# Substitutions in a minibinder against Brettanomyces DEKNAAC102213

The site considered here on DEKNAAC102213, a Brettanomyces protein, mixes two chemistries. Aromatic and aliphatic side chains, which favor burial, lie beside glutamates, which need water or a polar partner. A 64-residue minibinder must accommodate both. Binding has not been measured; every structure and outcome below comes from structure prediction.

Target sequence, possibly one domain of the protein: MPRIATDNLTVNNLGIFNKITAPKEYSEKFIKECQESGDLCQYGYFEEVPVGVVVSKSFVPKNAKSPLGLAVVVLRVLEAYSKKFGLEDALLEYIEKLAVEKKHLHRVFLVLDKTDEWLIGHFKERGYEEGDVEGLEEGSEEGKVVLKRDLAN

Starting binder: SRISRHEALPEFLLRYRNRPRLREVVRRRLLELVASGSEEELTEEEVEEERREMFREAAEIEEQ

Here is the predicted structure of the unmutated complex.
């Protein structure tokens, strides 16, 4: 079994972000904000080599006074490492534990590309359900679907 | 036939679990591959050549 781990972005490893998410490219500003968000963003490592990334943020619904949950707005793993080493699960499990254990939030939202049928099906089997989420701008973009899951205690 | 370097280098990491210096060389090359964004494909001969180069590098590290 290969060793899989997650860790925060650092100022010294930001250049790899767009290599992992290719062909999608994110601005330097967005990537820097991800690094500054600390534990909300993680690289996923295959044998200590970064090959995946997850970006989450707090989601505050319209007219709410506090966050409802964490929204995962980027979840990418390089194709050669995707779907076979559990990297997607490790990245999402990290965010779910972060939500419950450190942020005391009990819902996670996933914003996925509608065309990523395998990943959508995979996380539906994990307990995520499709649902409209008003106010989550990334989920309102063309070609996106939002999945959500309530996390128990 | 040809295989991706993204398939060859991970296989070396899994094959050589008990060879820490060799694993460090392979890991470094894999990191460089990821950082470059390259989609290199290699013949079996080229894979074997890269394997020999990595063994040579690991041996040089041991001698330092």
């Amino acid at each position: 079994m290969p060793r899989i781990a997650t860790d925060n972005l650092t100022v010294n490893n930001l250049g790899i972000f767009n290599k992992i998410t290719a062909p999608k490219e994110y601005s330097e500003k967005f990537i820097k904000e991800c690094q500054e968000s600390g534990d909300l963003c993680q690289y996923g490592y295959f044998e200590e080599v970064p090959v995946g990334v997850v970006v989450s943020k707090s989601f505050v619904p319209k007219n709410a006074k506090s966050p409802l949950g964490l929204a995962v707005v980027v979840l990418r793993v390089l194709e050669a490492y995707s779907k076979k080493f559990g990297l997607e699960d490790a990245l999402l499990e990290y965010i779910e534990k972060l939500a419950v254990e450190k942020k005391h939030l009990h819902r996670v939202f996933l914003v996925l590309d509608k065309t990523d049928e395998w990943l959508i099906g995979h996380f539906k089997e994990r307990g995520y359900e499709e649902g409209d989420v008003e106010g989550l701008e990334e989920g309102s973009e063309e070609g996106k679907v939002v999945l959500k899951r309530d996390l128990a205690n | 036939s040809r295989i991706s370097r993204h398939e060859a280098l991970p296989e070396f990491l899994l094959r050589y679990r008990n060879r820490p210096r060799l694993r460090e060389v392979v890991r470094r090359r894999l990191l460089e591959l990821v950082a470059s964004g390259s989609e290199e494909e290699l013949t079996e001969e080229e894979v074997e050549e890269e394997r020999r180069e990595m063994f040579r590098e690991a041996a040089e590290i041991e001698e330092q």

Initially, the binder's first helix sets H6, P10 and L14 against target A80, Y81, F46 and P2. Its second helix brings L30, L31 and V34 to target V49, P50, I16 and L78, while binder R17, R23 and R27 pair with target E47 or E48. Each round modifies the template, the best design so far, and all substitutions are in the binder.

## 1. L14->M

The modeled complex suggests that L14->M leaves binding about unchanged. In the first helix, leucine rests against target P2, and the flexible methionine also reaches F46. Meanwhile, the salt bridge to target E48 passes from binder R27 to R23. Either nonpolar side chain appears to serve, and the template keeps leucine.

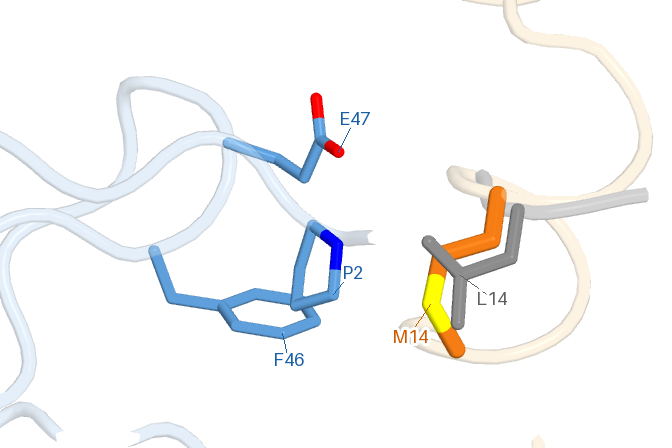
L14->M near target P2, F46 and E47, with the old side chain gray, the new one orange and target residues blue. In every panel, a dashed line is a polar contact in that particular model; some don't hold up in repeat predictions, and the text doesn't count them.

## 2. R23->T

The binder with R23->T should bind about as avidly as the template. Threonine, short and neutral, gives up this second-helix position's salt bridge to target E47. Binder R17 also loses its bridge to E47 and its hydrogen bond to the target M1 backbone. These links seem dispensable, perhaps because water competes for them. The template is unchanged.

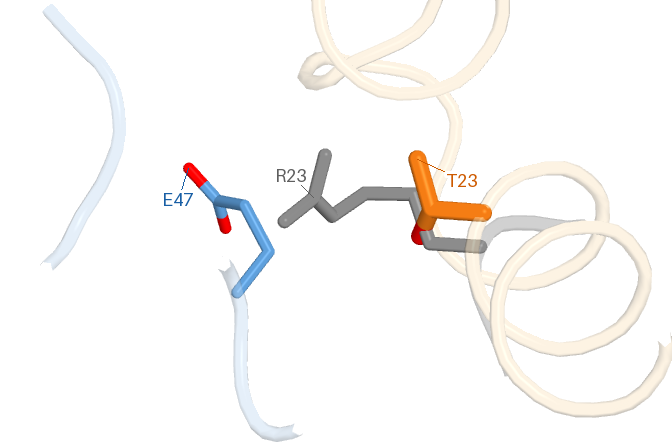
R23->T beside target E47.

## 3. L14->M/R27->D

In the L14->M/R27->D variant, predicted binding is far weaker than in the template, and no reliable complex emerges. R27 had bridged to target E48, hydrogen-bonded to the E47 backbone and lain against V49. Since L14->M alone is neutral, suspicion falls on the aspartate, whose negative charge would face the target's glutamates.

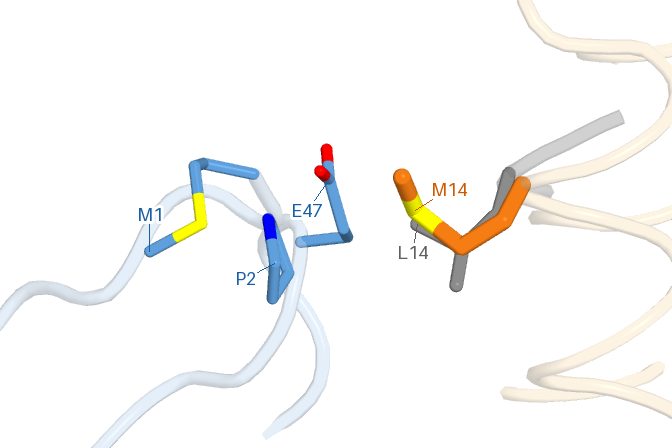
The L14->M substitution with target M1, P2 and E47.

## 4. P10->Q

For P10->Q, the computed call is that binding is sharply down. Proline in the first helix sits against the rings of target F46 and Y81, whereas the variant cannot be placed with confidence. Glutamine's polar amide probably suits this aromatic surface poorly, since burying it would cost hydrogen bonds to water.

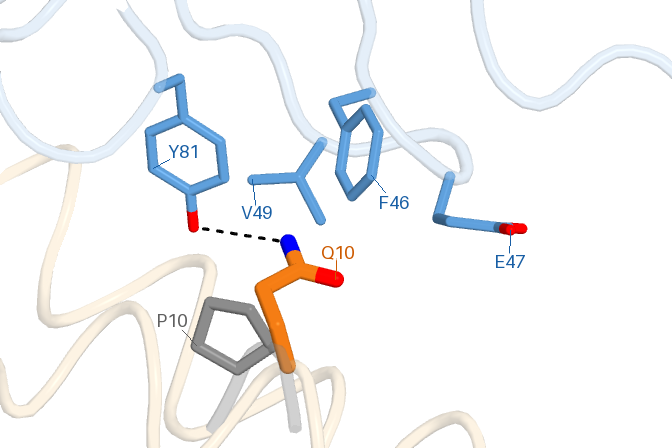
P10->Q among target F46, E47, V49 and Y81.

## 5. E39->R

With E39->R, predicted binding improves. The loop glutamate has no lasting target contact, and arginine only grazes target A22. Elsewhere, binder L14 gains target F46, while H6 loses A80 and V34 loses I16. These shifts do not clearly explain the gain, though the charge reversal may suit an acidic target. This variant becomes the template.

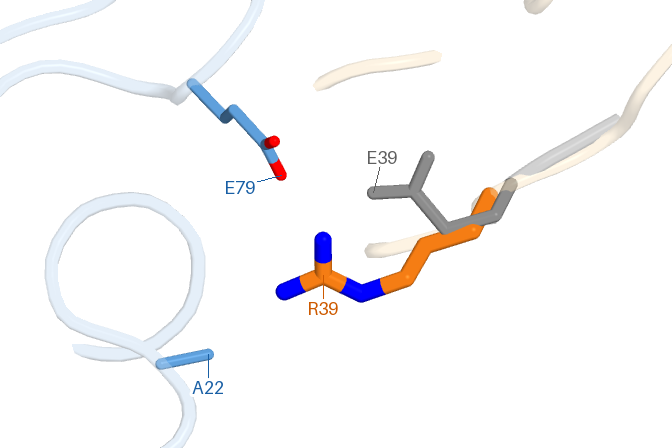
E39->R with target A22 and E79.

## 6. A35->W

The modeled complex suggests that A35->W loosens binding. Alanine, late in the second helix, just brushes target I16 and K19; tryptophan spreads over N13, G15 and I16. Binder V34 regains I16 and R23 adds bonds to target E47 and E48, but R27 loses its hold on E48. The bulky ring may shift the helix unfavorably despite the added contact, and it is not retained.

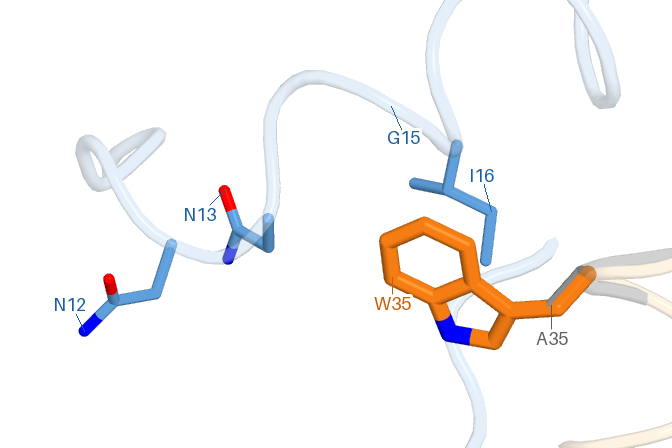
A35->W against target N12, N13, G15 and I16.

## 7. L14->F/L30->F

The binder with L14->F/L30->F should bind far less avidly than the template. L14 had contacted target P2 and F46, and L30, on the second helix, target V49. The variant has no dependable placement. Both positions stay hydrophobic, so the rigid rings may simply not fit, although either could be responsible.

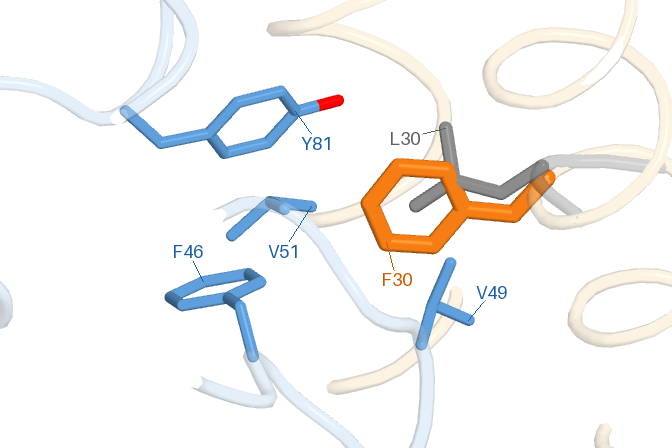
L30->F among target F46, V49, V51 and Y81.

## 8. H6->V

In the H6->V variant, the modeled association is much weaker, with no well-defined complex. Histidine in the first helix both lies against target Y81 and hydrogen-bonds to it. Valine is shorter and cannot form that side-chain bond, which suggests that a small hydrophobic group is not enough here.

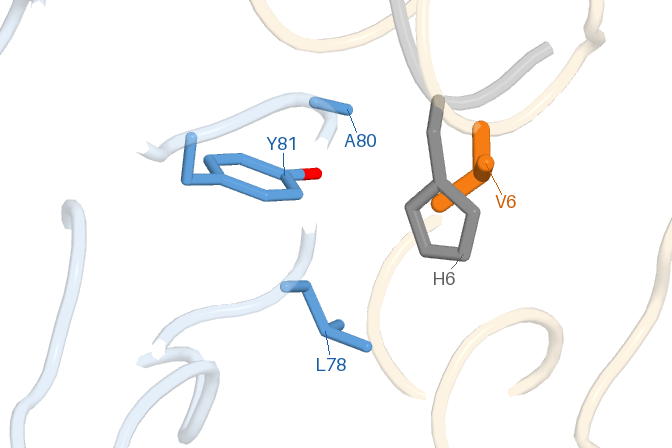
H6->V near target L78, A80 and Y81.

## 9. L14->K/V34->S

The computed call for L14->K/V34->S is a steep fall in binding, and the binder's position becomes uncertain. Lysine puts a charge where leucine met target P2 and F46, while serine puts a small hydroxyl where valine met target L78. Both plausibly spoil nonpolar contacts, but their effects cannot be separated.

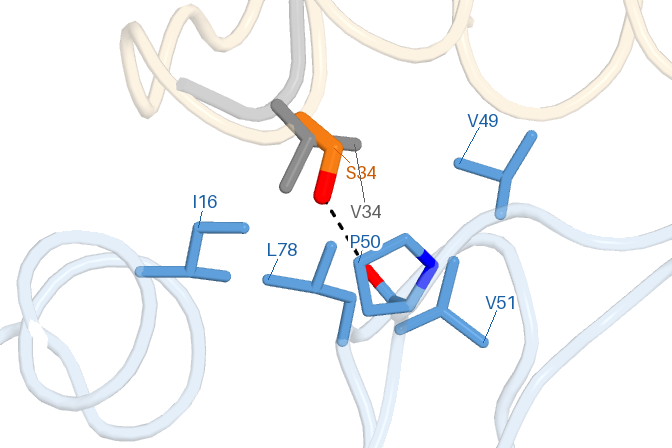
V34->S with target I16, V49, P50, V51 and L78.

## 10. V34->G

With V34->G, predicted binding deteriorates greatly, leaving no credible docking arrangement. Glycine removes the side chain that met target L78 and also tends to destabilize helices. This single substitution shows that the position is sensitive, whether through lost packing, a looser second helix or both.

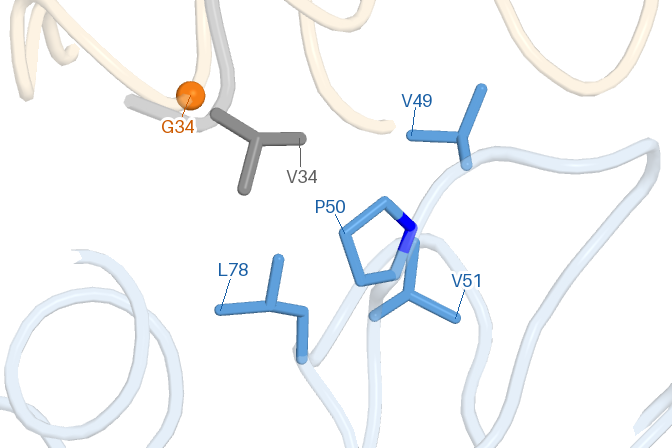
V34->G near target V49, P50, V51 and L78.

## 11. L13->Y/A35->I

The modeled complex suggests that L13->Y/A35->I loosens binding considerably. L13, in the first helix, only skims target F46 and E47; tyrosine lies against E47 and hydrogen-bonds to it. Isoleucine, like alanine before it, scarcely reaches target I16 and K19, and binder R27 loses target V49. These modest changes do not account for so large a decline.

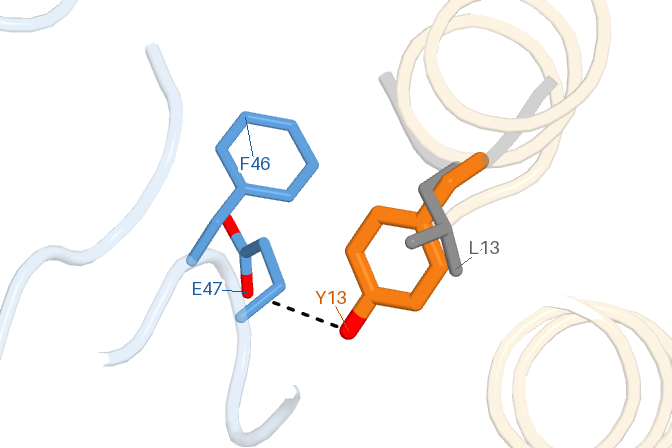
L13->Y beside target F46 and E47.

## 12. V34->R

The binder with V34->R should bind much less avidly than the template, and it finds no convincing position on the target. Arginine would bring a long, charged side chain into the nonpolar surroundings of target L78. Together with the glycine result, this suggests that position 34 needs a compact hydrophobic group.

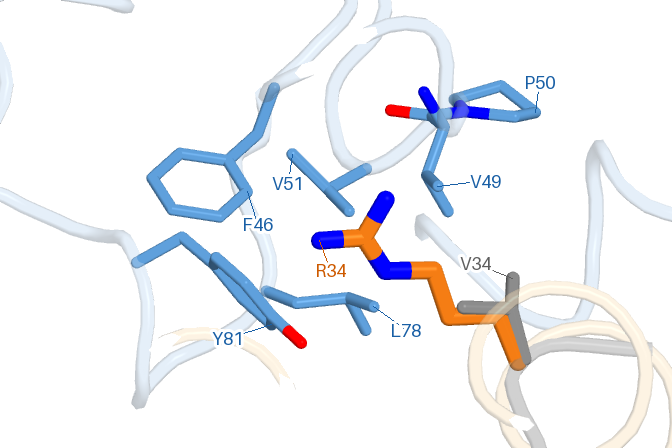
V34->R, laid onto the earlier design's pose, with target F46, V49, P50, V51, L78 and Y81.

## 13. R23->K/S36->Y

In the R23->K/S36->Y variant, predicted binding is far weaker and the complex is unresolved. Lysine keeps the charge with which R23 paired with target E47, while tyrosine greatly enlarges a serine that only brushed target K19. The earlier tolerance of threonine at position 23 hints that tyrosine is the difficulty, but no variant isolates it.

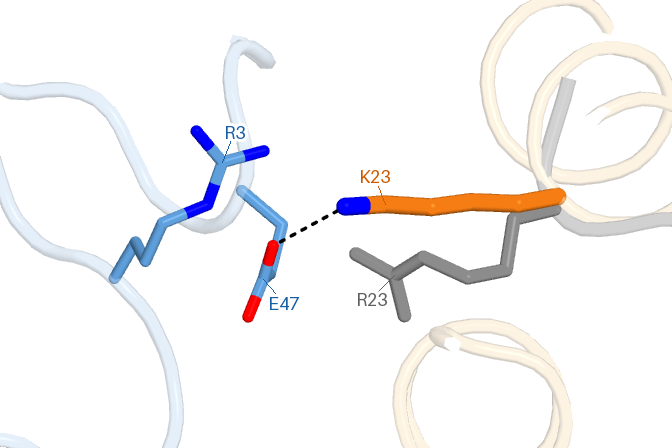
R23->K with target R3 and E47.

## 14. H6->F/A35->G

For H6->F/A35->G, the computed call is that binding drops heavily, without a trustworthy pose. Phenylalanine keeps a ring but cannot reproduce histidine's hydrogen bond to target Y81. That fits the valine result, although glycine, replacing an alanine near target I16 and K19, could also weaken the second helix.

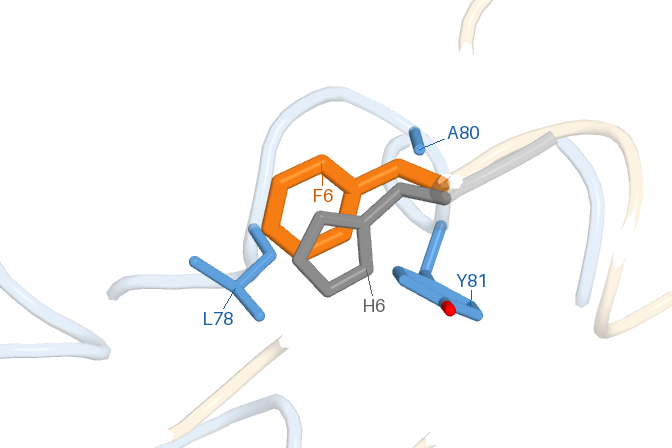
H6->F beside target L78, A80 and Y81.

## 15. H6->R/E41->D

With H6->R/E41->D, expected binding deteriorates severely, and no binding mode stands out. Binder E41, in a strand, has no persistent target contact, and aspartate preserves its charge. Arginine is therefore the likelier cause, though not a proven one. It can donate hydrogen bonds, but may lack the shape that lets histidine meet target Y81.

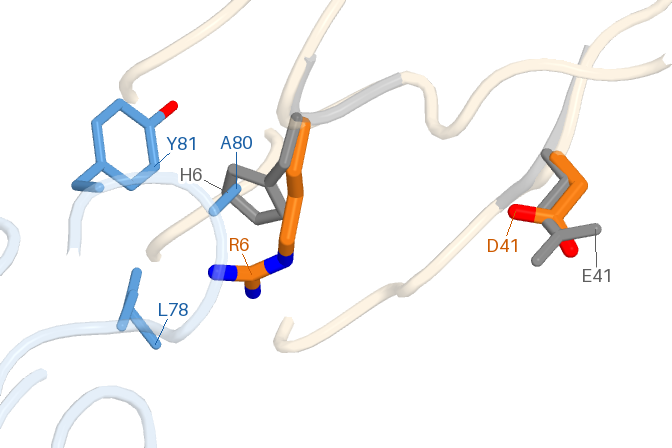
H6->R/E41->D, laid onto the earlier design's pose, with target L78, A80 and Y81.

## 16. P10->I/N18->H

The modeled complex suggests that P10->I/N18->H tightens binding. Isoleucine keeps proline's contacts with target F46 and Y81 and extends to A80 and F85. Binder H6 recovers target A80, while R27 loses V49. Loop position 18 makes no stable target contact with either residue. Fuller nonpolar packing at position 10 is a plausible explanation, consistent with glutamine's poor showing, but the substitutions are tested only together. Both enter the template.

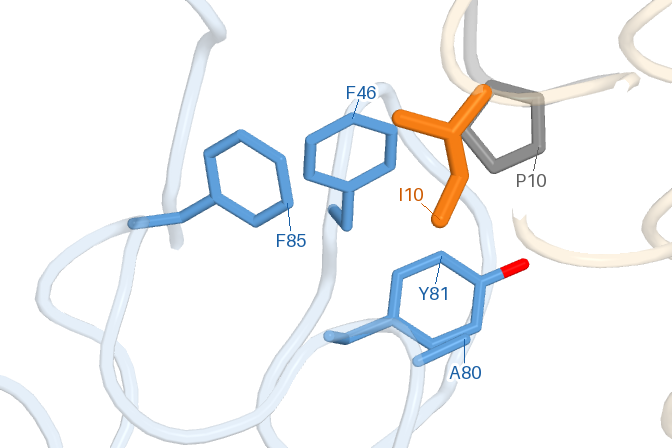
P10->I against target F46, A80, Y81 and F85.

## 17. L13->R/R27->E

The binder with L13->R/R27->E should bind far less avidly than the template, and its orientation is left undetermined. Arginine replaces a leucine now resting on target F46 and E47. Glutamate replaces the arginine that bridged to target E48, inviting repulsion. This echoes the aspartate at position 27 in round 3, although the new charge near F46 may contribute.

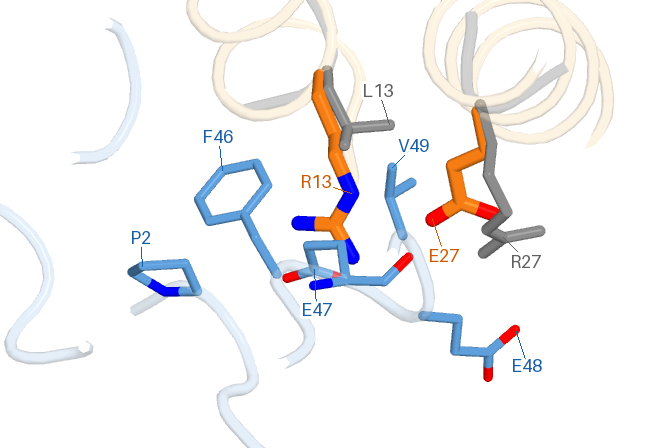
L13->R/R27->E, laid onto the earlier design's pose, with target P2, F46, E47, E48 and V49.

## 18. V26->A/A35->E

In the V26->A/A35->E variant, predicted binding is stronger than in the template. Position 26, in the second helix, has no sustained target contact before or after. A35 only grazed target K19, whereas glutamate leans on I16, presumably through its methylene groups; no salt bridge to K19 appears. Binder L30 gains target F46 as L13 loses it. The helices may settle differently, but neither substitution can be credited alone. Both are carried forward.

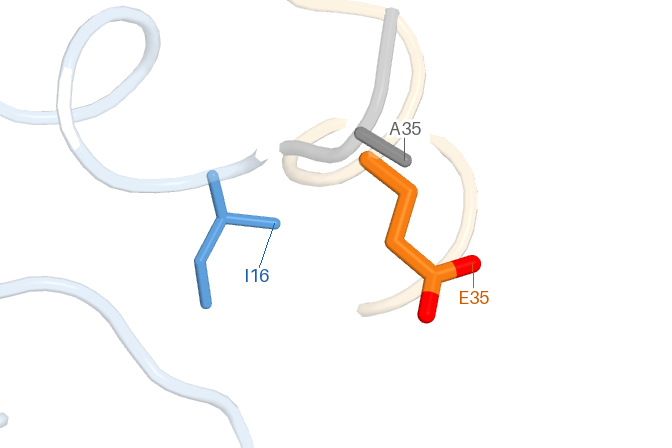
A35->E beside target I16.

## 19. E7->R/R27->F

The computed call for E7->R/R27->F is that binding is far down. In the first helix, arginine keeps glutamate's contact with target A80 and adds a hydrogen bond to its backbone, but approaches the like charge of target K84. Phenylalanine lies against target E48 and V49, which R27 by now only skims. Binder R39 gains a bond to the target K19 backbone, and L30 loses F46. Repulsion, lost packing or removal of a positive charge near the target's glutamates could each outweigh the additions.

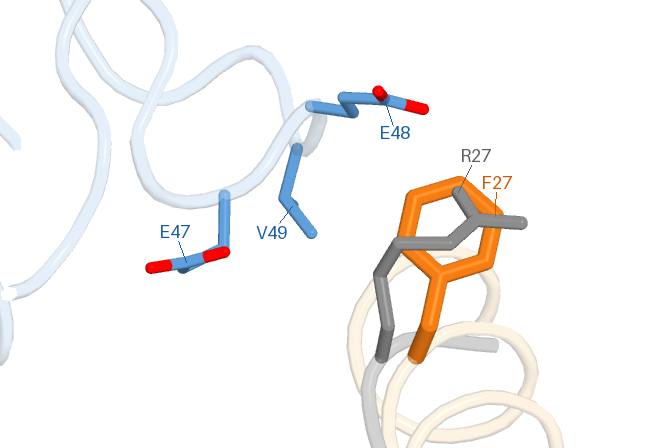
R27->F with target E47, E48 and V49.

## What the target wants from a binder

The best design is that of round 18, carrying P10->I/N18->H/V26->A/A35->E/E39->R. Its interface is modeled with confidence, and its predicted binding is far better than that of the starting design.

Final binder: SRISRHEALIEFLLRYRHRPRLREVARRRLLELVESGSREELTEEEVEEERREMFREAAEIEEQ

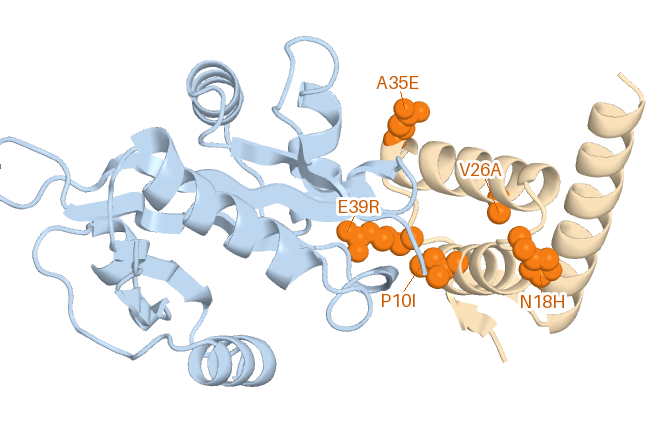
The final complex, with the target pale blue, the binder pale orange and side chains that differ from the start as orange spheres.

The predictions favor aliphatic side chains over the target's nonpolar surface. Binder I10 meets target F46, A80, Y81 and F85, and L14 meets P2, F46 and F85, with methionine tolerated there in the starting design. On the second helix, L30 covers target F46 and V49, L31 meets P50, and a compact valine at position 34 meets L78. Histidine is favored at position 6, probably because it combines ring contact with a hydrogen bond to target Y81.

Around this core, the favored design places E7 against target A80, L13 against E47 and E35 against I16, with arginine at position 39. It also keeps R27 near the target's glutamates; every variant replacing it fares much worse, though always with a second substitution. The salt bridge from binder R23 to target E47 appears less important.

The predictions argue against glutamine at position 10, glycine or arginine at 34 and tryptophan at 35. Less certainly, they disfavor acids at 27, lysine at 14 and phenylalanine at both 14 and 30 together. An added contact or hydrogen bond does not by itself imply better predicted binding.